Designing a nanobody against an OmpA-like domain

The target is an OmpA-like domain-containing protein from Acetobacter, possibly just one domain of it. The site is mostly helical surface, with an adjoining strand and loops.

Target sequence: MAFHFVPQSDQLSSGQEGELDKIVRKRPNGPLVIRGFGDAASLSAQDQSDAVRLGLLRAKRLASELSKRGVPAPTITVRSDAFGTGAKVIVP

Starting nanobody: QVQLQESGGGLVQAGGSLRLSCVASGRNLSNWIMVWFRQAPGKERKFVAAIYEGITIYAESVKGRFTISRDNAKNTVHLQMNSLKPEDTAVYYCHSQALYSPENYWGKGTQVTVSS

This is the structural model for those sequences.
Amino acid sequence: MAFHFVPQSDQLSSGQEGELDKIVRKRPNGPLVIRGFGDAASLSAQDQSDAVRLGLLRAKRLASELSKRGVPAPTITVRSDAFGTGAKVIVP
Amino acid sequence: QVQLQESGGGLVQAGGSLRLSCVASGRNLSNWIMVWFRQAPGKERKFVAAIYEGITIYAESVKGRFTISRDNAKNTVHLQMNSLKPEDTAVYYCHSQALYSPENYWGKGTQVTVSS
């Protein structure tokens, strides 16, 4: 399931609470994999470093939102990618 | 006063392996993103791999050949490089970056040379 963020931010775009609730209903105890993407614009060292950081922040944001809704934190695995936008929650 | 010191570089034949280490001093970096970059002569510094709390990230050109790991007790990050190719020849830099601030540090680099 794909999630959207404010550009260059780890702030979730509005109106995605229903999608979080669907994940919790289907997988209340995990396991889940979350891939955050960092909006990298180029292959430069600065852009890739910034994007790795942003992808991590985005994935951790979703992990926090699912944990608040009762998904056990140890069952959530976080991943980051520099290229791409948003994040994905994946059932392994 | 934070210092990153790389080691383990050297000359190796194509197909060979090397293990790089980066030891941090002056601060515990266990909650930081630790990154390897490399710079070939005349080229820009390029991302190789990163690790944060067990999360690993790799450039496409090294996936399946390189493995990043860290030992928080020793404040050390490693890069295991297998199936080395001449195009892997570069100075390899250790880089640390805070997750929630722009603070970062660079090491001085270690030379890796892969001969055909």

Numbering is sequential along each chain, not an antibody scheme. Every structure and binding outcome here comes from computation, not measurement. Each mutant is made from and compared with the baseline, the best design so far, and is dropped unless it takes that role. Changes are always in the binder, and the residues they touch belong to the target.

Mutant 1. We put isoleucine in place of Val35 (CDR1), which has no steady contact, and glutamine in place of Tyr52 (CDR2), which rests on target Leu56 and Lys60. Would you call this a gain or a loss? Prediction: a large gain, and our new baseline. Ile35 reaches target Ser49, while Gln52 keeps Leu56 and hydrogen-bonds to Lys60. Either the longer reach or the polar pairing could be responsible.

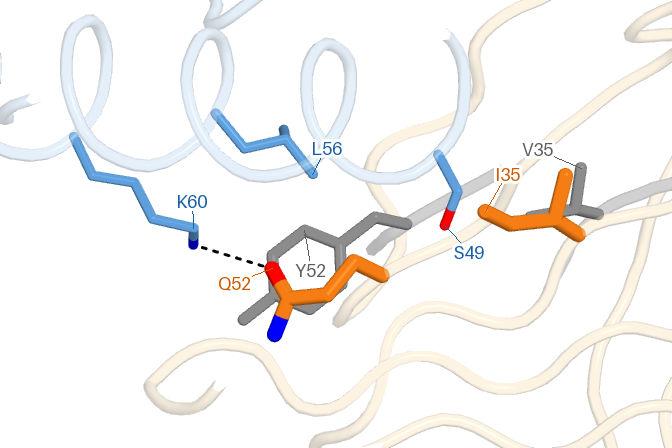
Ile35 and Gln52 with target Ser49, Leu56 and Lys60; close-ups show old side chains gray, new ones orange and target residues blue. In every panel, a dashed line is a polar contact in that particular model; a bond that most other predictions lack is treated as absent in the text.

Mutant 2. Binder Ile57 (CDR2) lies against target Ser80. Does tryptophan in its place make a better binder? Prediction: no, a far worse one. The ring adds target Leu56, Arg79 and a hydrogen bond to Ser80's backbone. But binder Ile35 and Phe37 lose contacts, and binder Glu53 loses its salt bridge to target Lys60. The bulk probably shifts the nanobody.

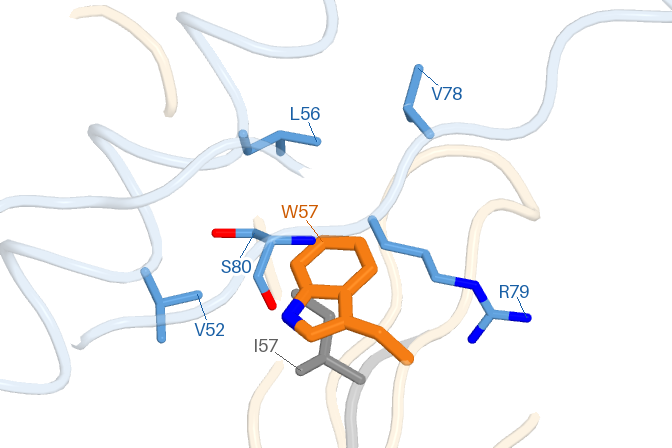
Tryptophan in place of Ile57, with target Leu56, Arg79 and Ser80.

Mutant 3. Take methionine in place of Ile33, isoleucine for Gln97, valine for Leu99 and aspartate for Asn104. The first three originals touch target Arg53; Ile33 also meets Leu56, Gln97 hydrogen-bonds to Ser49, and Leu99 covers Leu57 and Lys60. Asn104 has no steady partner. Does the complex tighten or loosen? Prediction: it loosens greatly. Met33 adds target Val52, but the Ser49 bond goes, Val99 misses Lys60, and binder Ala98 loses its backbone bond to Arg53. No single change can be blamed.

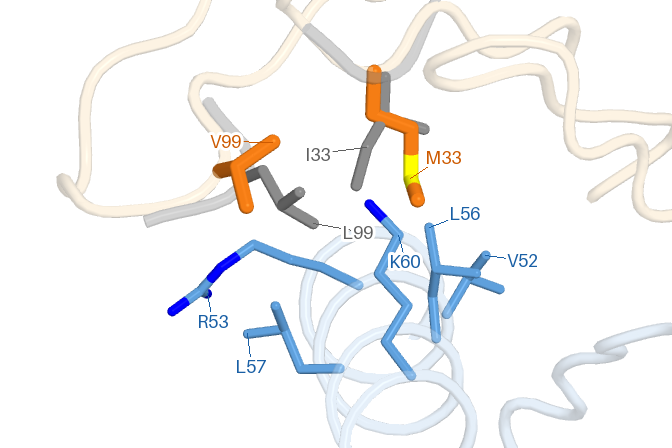
Met33 and Val99 with target Val52, Arg53, Leu56, Leu57 and Lys60.

Mutant 4. Binder Glu53 (CDR2) forms a salt bridge with target Lys60. What is the net effect of isoleucine in its place? Prediction: a large loss. Ile53 finds no steady partner, suggesting that the charge pair matters.

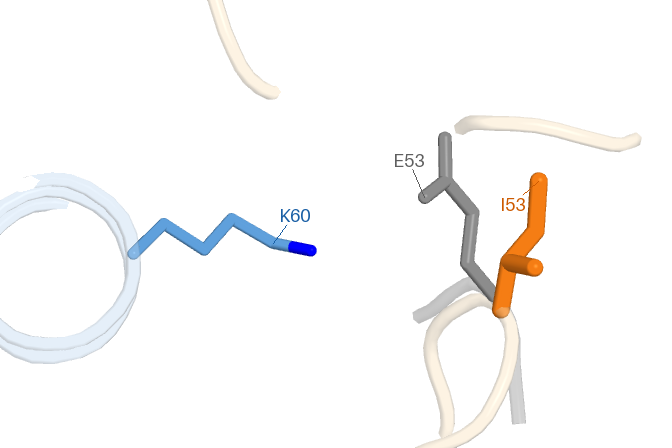
Isoleucine in place of Glu53, with target Lys60.

Mutant 5. In CDR3, try serine in place of Tyr100, which leans on target Leu57, and aspartate in place of the unengaged Asn104. Gain or loss, in your view? Prediction: a loss. Ser100 only grazes target Arg53, and Asp104 only Gln46. Although binder Gln97 gains a hydrogen bond to target Asp50, uncovering Leu57 may cost more.

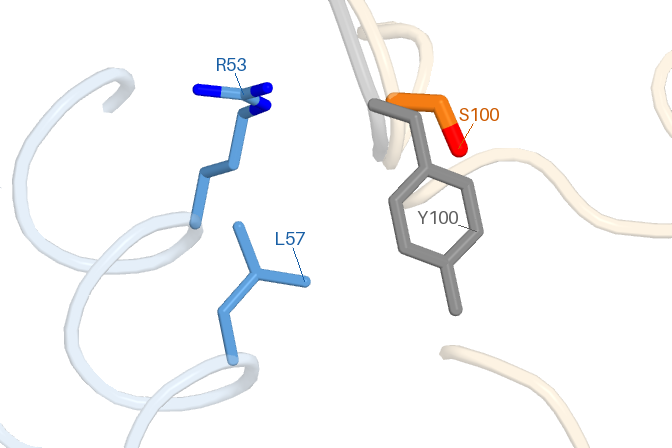
Serine in place of Tyr100, with target Arg53 and Leu57.

Mutant 6. Consider threonine in place of the noncontacting Met34, tyrosine for Gln52 (on target Leu56 and Lys60), valine for Ile57 (on Ser80) and serine for Ala98 (backbone-bonded to Arg53). Is this a better binder? Prediction: no, much worse. The partners stay, but target Lys60 loses both the hydrogen bond from position 52 and the salt bridge from binder Glu53, a plausible cause.

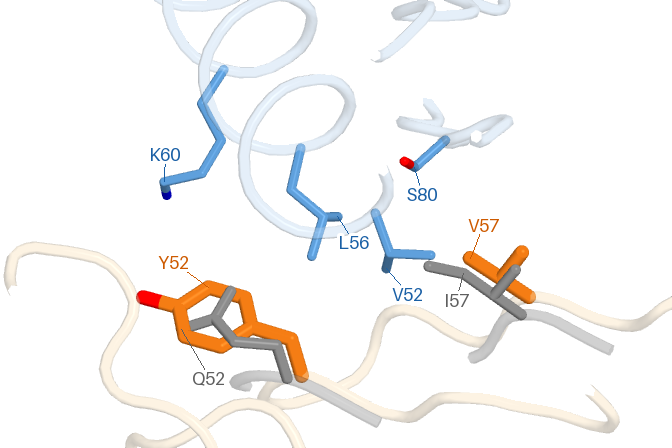
Tyr52 and Val57 with target Leu56, Lys60 and Ser80.

Mutant 7. Binder Leu99 sits on target Leu57 and Lys60, its backbone bonded to Arg53. Does arginine in its place tighten or loosen the complex? Prediction: it loosens it sharply, leaving no reliable pose. A positive charge so near Arg53 and Lys60 is probably repelled.

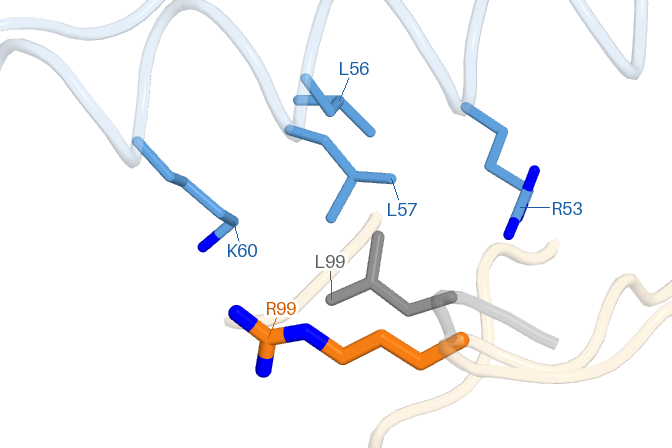
Arginine in place of Leu99, laid onto the baseline pose, with target Arg53, Leu57 and Lys60.

Mutant 8. Now take phenylalanine in place of Ile33 (on target Arg53 and Leu56), valine for Ile57 (on Ser80), arginine for Ala98 (backbone-bonded to Arg53) and isoleucine for Pro102 (brushing Arg53). What is the net effect? Prediction: a heavy loss, despite new contacts elsewhere. Phe33 and Val57 keep their partners, Ile102 has none, and Arg98 loses the backbone bond. Like charges near target Arg53 may contribute.

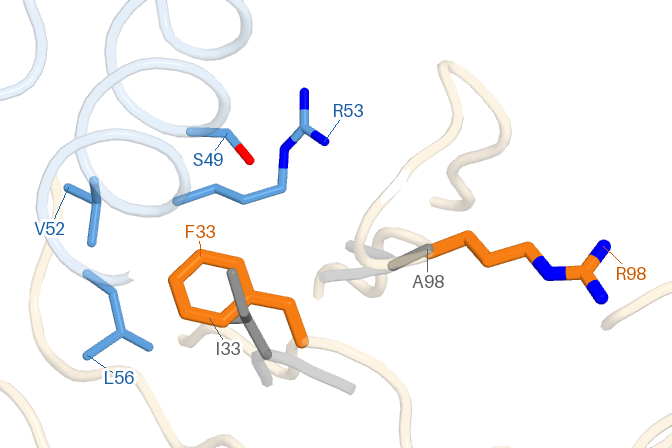
Phe33 and Arg98 with target Val52, Arg53 and Leu56.

Mutant 9. Binder Ile55 (CDR2) nestles against target Leu56 and Val78. Would you expect valine in its place to gain or lose? Prediction: it loses. Both partners remain, but with one carbon fewer, valine presumably fills this hydrophobic patch less well.

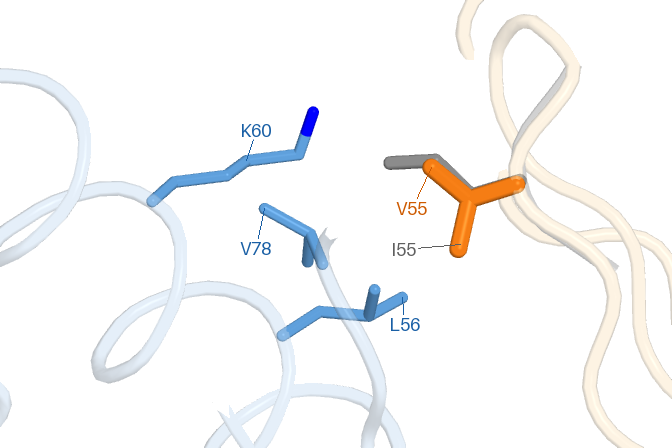
Valine in place of Ile55, with target Leu56 and Val78.

Mutant 10. Does phenylalanine in place of Tyr100 (on target Leu57), with histidine for the unpartnered Asn104, improve the binder? Prediction: no, it is worse. Phe100 still covers Leu57 and His104 skims target Gln46, so the contacts offer no clear explanation.

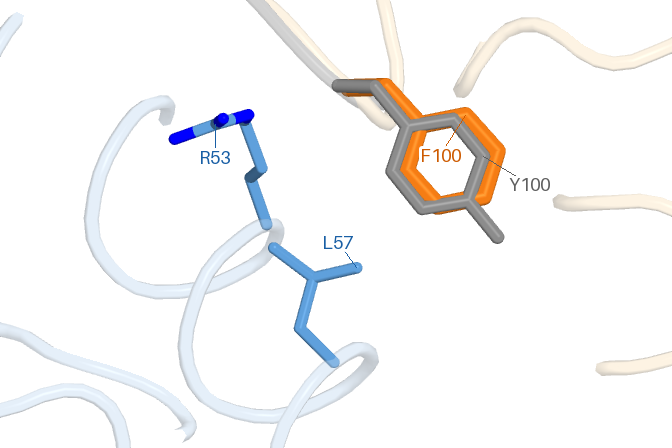
Phenylalanine in place of Tyr100, with target Arg53 and Leu57.

Mutant 11. We put threonine in place of Asn31 and glutamate in place of Gly54, neither a steady contact. Tyrosine replaces Gln52 and phenylalanine Gln97, which hydrogen-bond to target Lys60 and Ser49 respectively. Tighter or looser? Prediction: much looser. Both bonds vanish, Tyr52 holds only Leu56, and Phe97 lies on Ser49 and Arg53. Binder Phe37 leaves Ser49, perhaps crowded out.

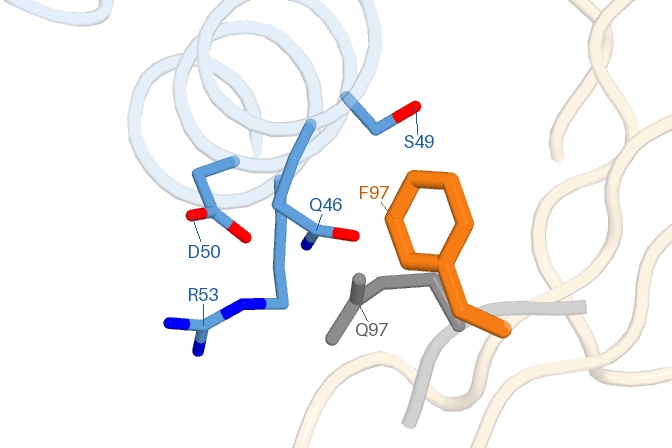
Phenylalanine in place of Gln97, with target Ser49, Asp50 and Arg53.

Mutant 12. Take glutamate in place of Ile33 (on target Arg53 and Leu56), aspartate for Glu53 (paired with Lys60), valine for Ile57 (on Ser80) and glycine for Tyr100 (on Leu57). What is the net result? Prediction: a large loss, with no dependable pose. Shedding so much nonpolar surface while shortening the acid may simply be too much.

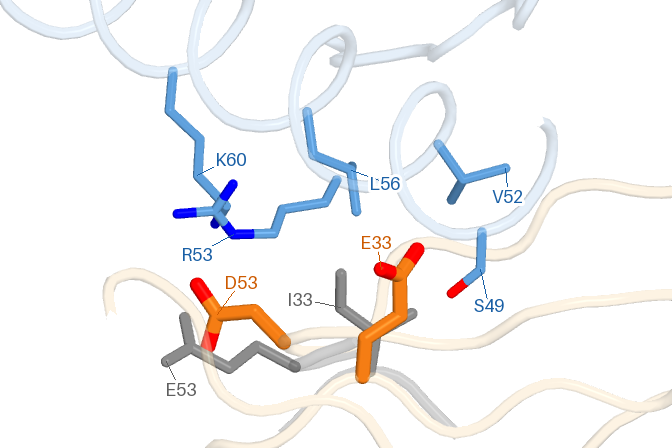
Glu33 and Asp53, laid onto the baseline pose, with target Arg53, Leu56 and Lys60.

Mutant 13. Try leucine in place of both Ile33 (on target Arg53 and Leu56) and Ile57 (on Ser80), methionine for Gln97 (on Ser49 and Arg53) and arginine for Tyr100 (on Leu57). Would you say gain or loss? Prediction: a gain, and the new baseline. Leu33 trades target Leu56 for Val52, binder Leu57 adds Arg79, and Met97 adds Asp50 while giving up the Ser49 hydrogen bond. Arg100 keeps target Leu57 and forms a salt bridge with Asp10. Together these apparently outweigh Arg100's nearness to target Arg61 and binder Leu99's lost backbone bond.

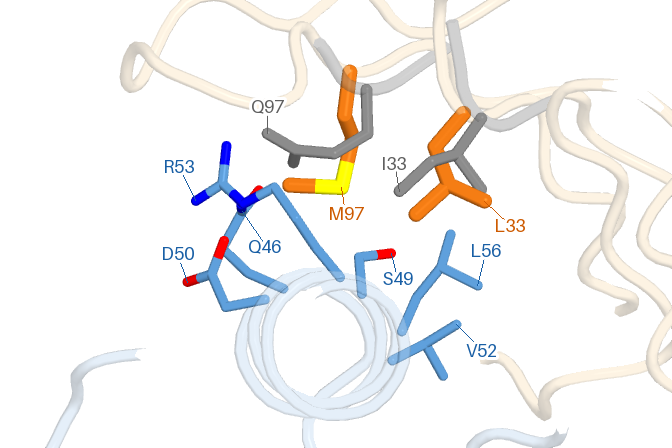
Met97 and Leu33 with target Ser49, Asp50, Val52 and Arg53.

Mutant 14. Consider serine in place of Ile35 (on target Ser49), lysine for Leu57 (on Arg79 and Ser80), tyrosine for His95 (hydrogen-bonded to Ser49) and histidine for Arg100 (paired with Asp10). Does the binder improve? Prediction: no, it is far worse, and it docks differently. Ser35 bonds to target Gln48, Lys57 meets Leu43 and Phe83, and His100 bonds to Val78's backbone. Removing several anchors probably undoes the original fit.

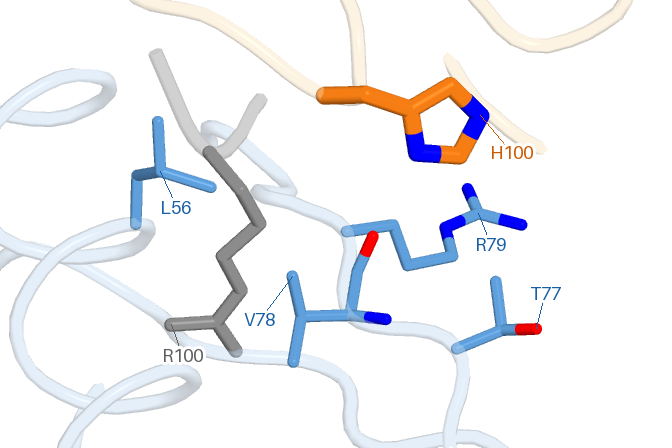
Histidine in place of Arg100, the baseline laid onto the new pose, with target Thr77, Val78 and Arg79.

Mutant 15. Take isoleucine in place of Leu33 (on target Val52 and Arg53), arginine for Ile35 (on Ser49), tyrosine for Ile55 (on Leu56 and Val78) and histidine for Leu99 (now just brushing Arg53 and Leu57). Does the complex tighten or loosen? Prediction: it loosens greatly, and no trustworthy pose emerges. Bulkier, more polar side chains may not fit these nonpolar positions.

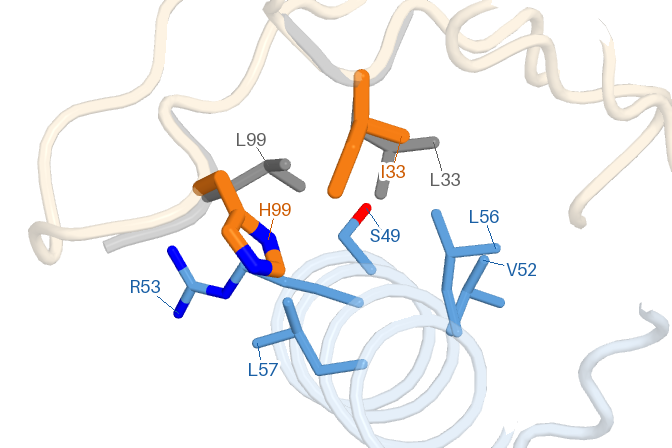
Ile33 and His99, laid onto the baseline pose, with target Val52, Arg53 and Leu57.

Mutant 16. Binder Pro102 (CDR3) only brushes target Arg53. What is the net effect of alanine in its place? Prediction: essentially none, so proline stays. Alanine makes the same faint contact, suggesting the ring matters little.

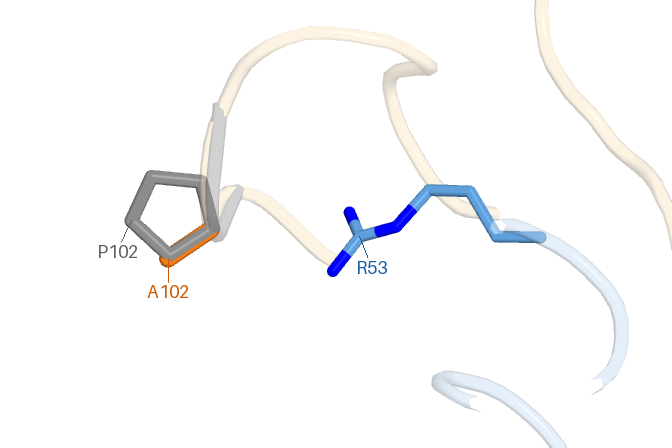
Alanine in place of Pro102, with target Arg53.

Mutant 17. Binder Met34 (CDR1) has no steady target contact. Is threonine in its place a gain or a loss? Prediction: a gain, giving a new baseline. Thr34 has no steady contact either, so any benefit is presumably indirect, perhaps through positioning its neighbours. This change also appears in mutant 6, showing how a group can hide a useful member.

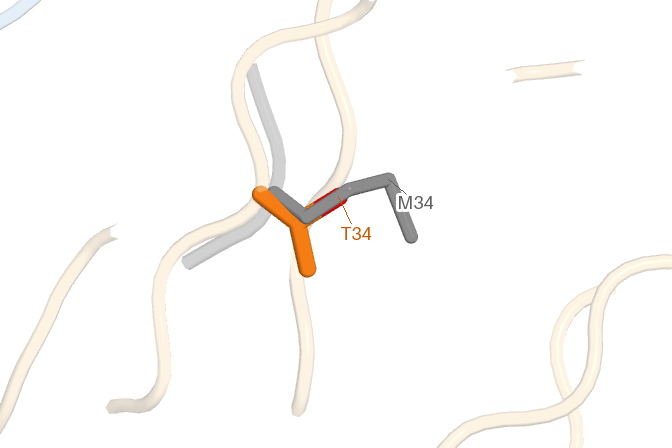
Threonine in place of Met34, with no target residue close enough to draw.

The best design is mutant 17, which carries the changes of mutants 1 and 13 too. Its modelled interface is confident, and it is predicted to bind far better than the start.

Final sequence: QVQLQESGGGLVQAGGSLRLSCVASGRNLSNWLTIWFRQAPGKERKFVAAIQEGITLYAESVKGRFTISRDNAKNTVHLQMNSLKPEDTAVYYCHSMALRSPENYWGKGTQVTVSS

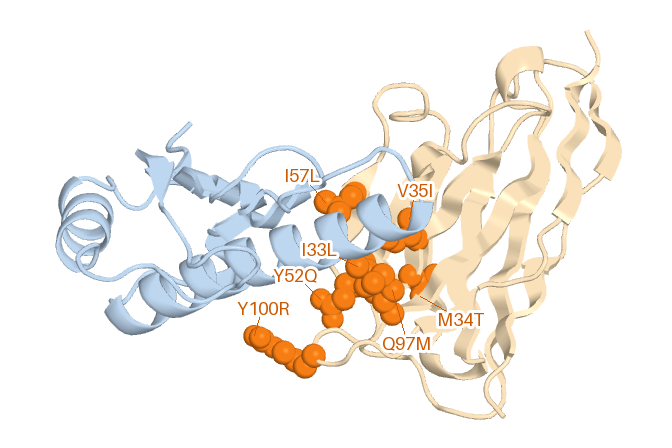
The final complex, target pale blue and binder pale orange, with side chains that differ from the start as orange spheres.

So what does this target want? The predictions favor nonpolar, non-aromatic side chains along its helical face: binder Leu33, Ile35, Met97 and Leu99 cover target Ser49, Val52, Arg53 and Leu57. Framework Phe37, Phe47 and Trp106 add packing, His95 hydrogen-bonds to Ser49, and the CDR3 backbone holds Arg53. Toward the strand, they favor binder Ile55 on target Leu56 and Val78, and binder Leu57 on Arg79 and Ser80.

They also favor matched polar partners: binder Glu53 and Gln52 for target Lys60, and Arg100 for target Asp10, with threonine at 34 away from the contact surface. Of these, only Glu53 and Thr34 are tested singly. They disfavor tryptophan at binder position 57, valine at 55, arginine at 99, and giving up the salt bridge to Lys60.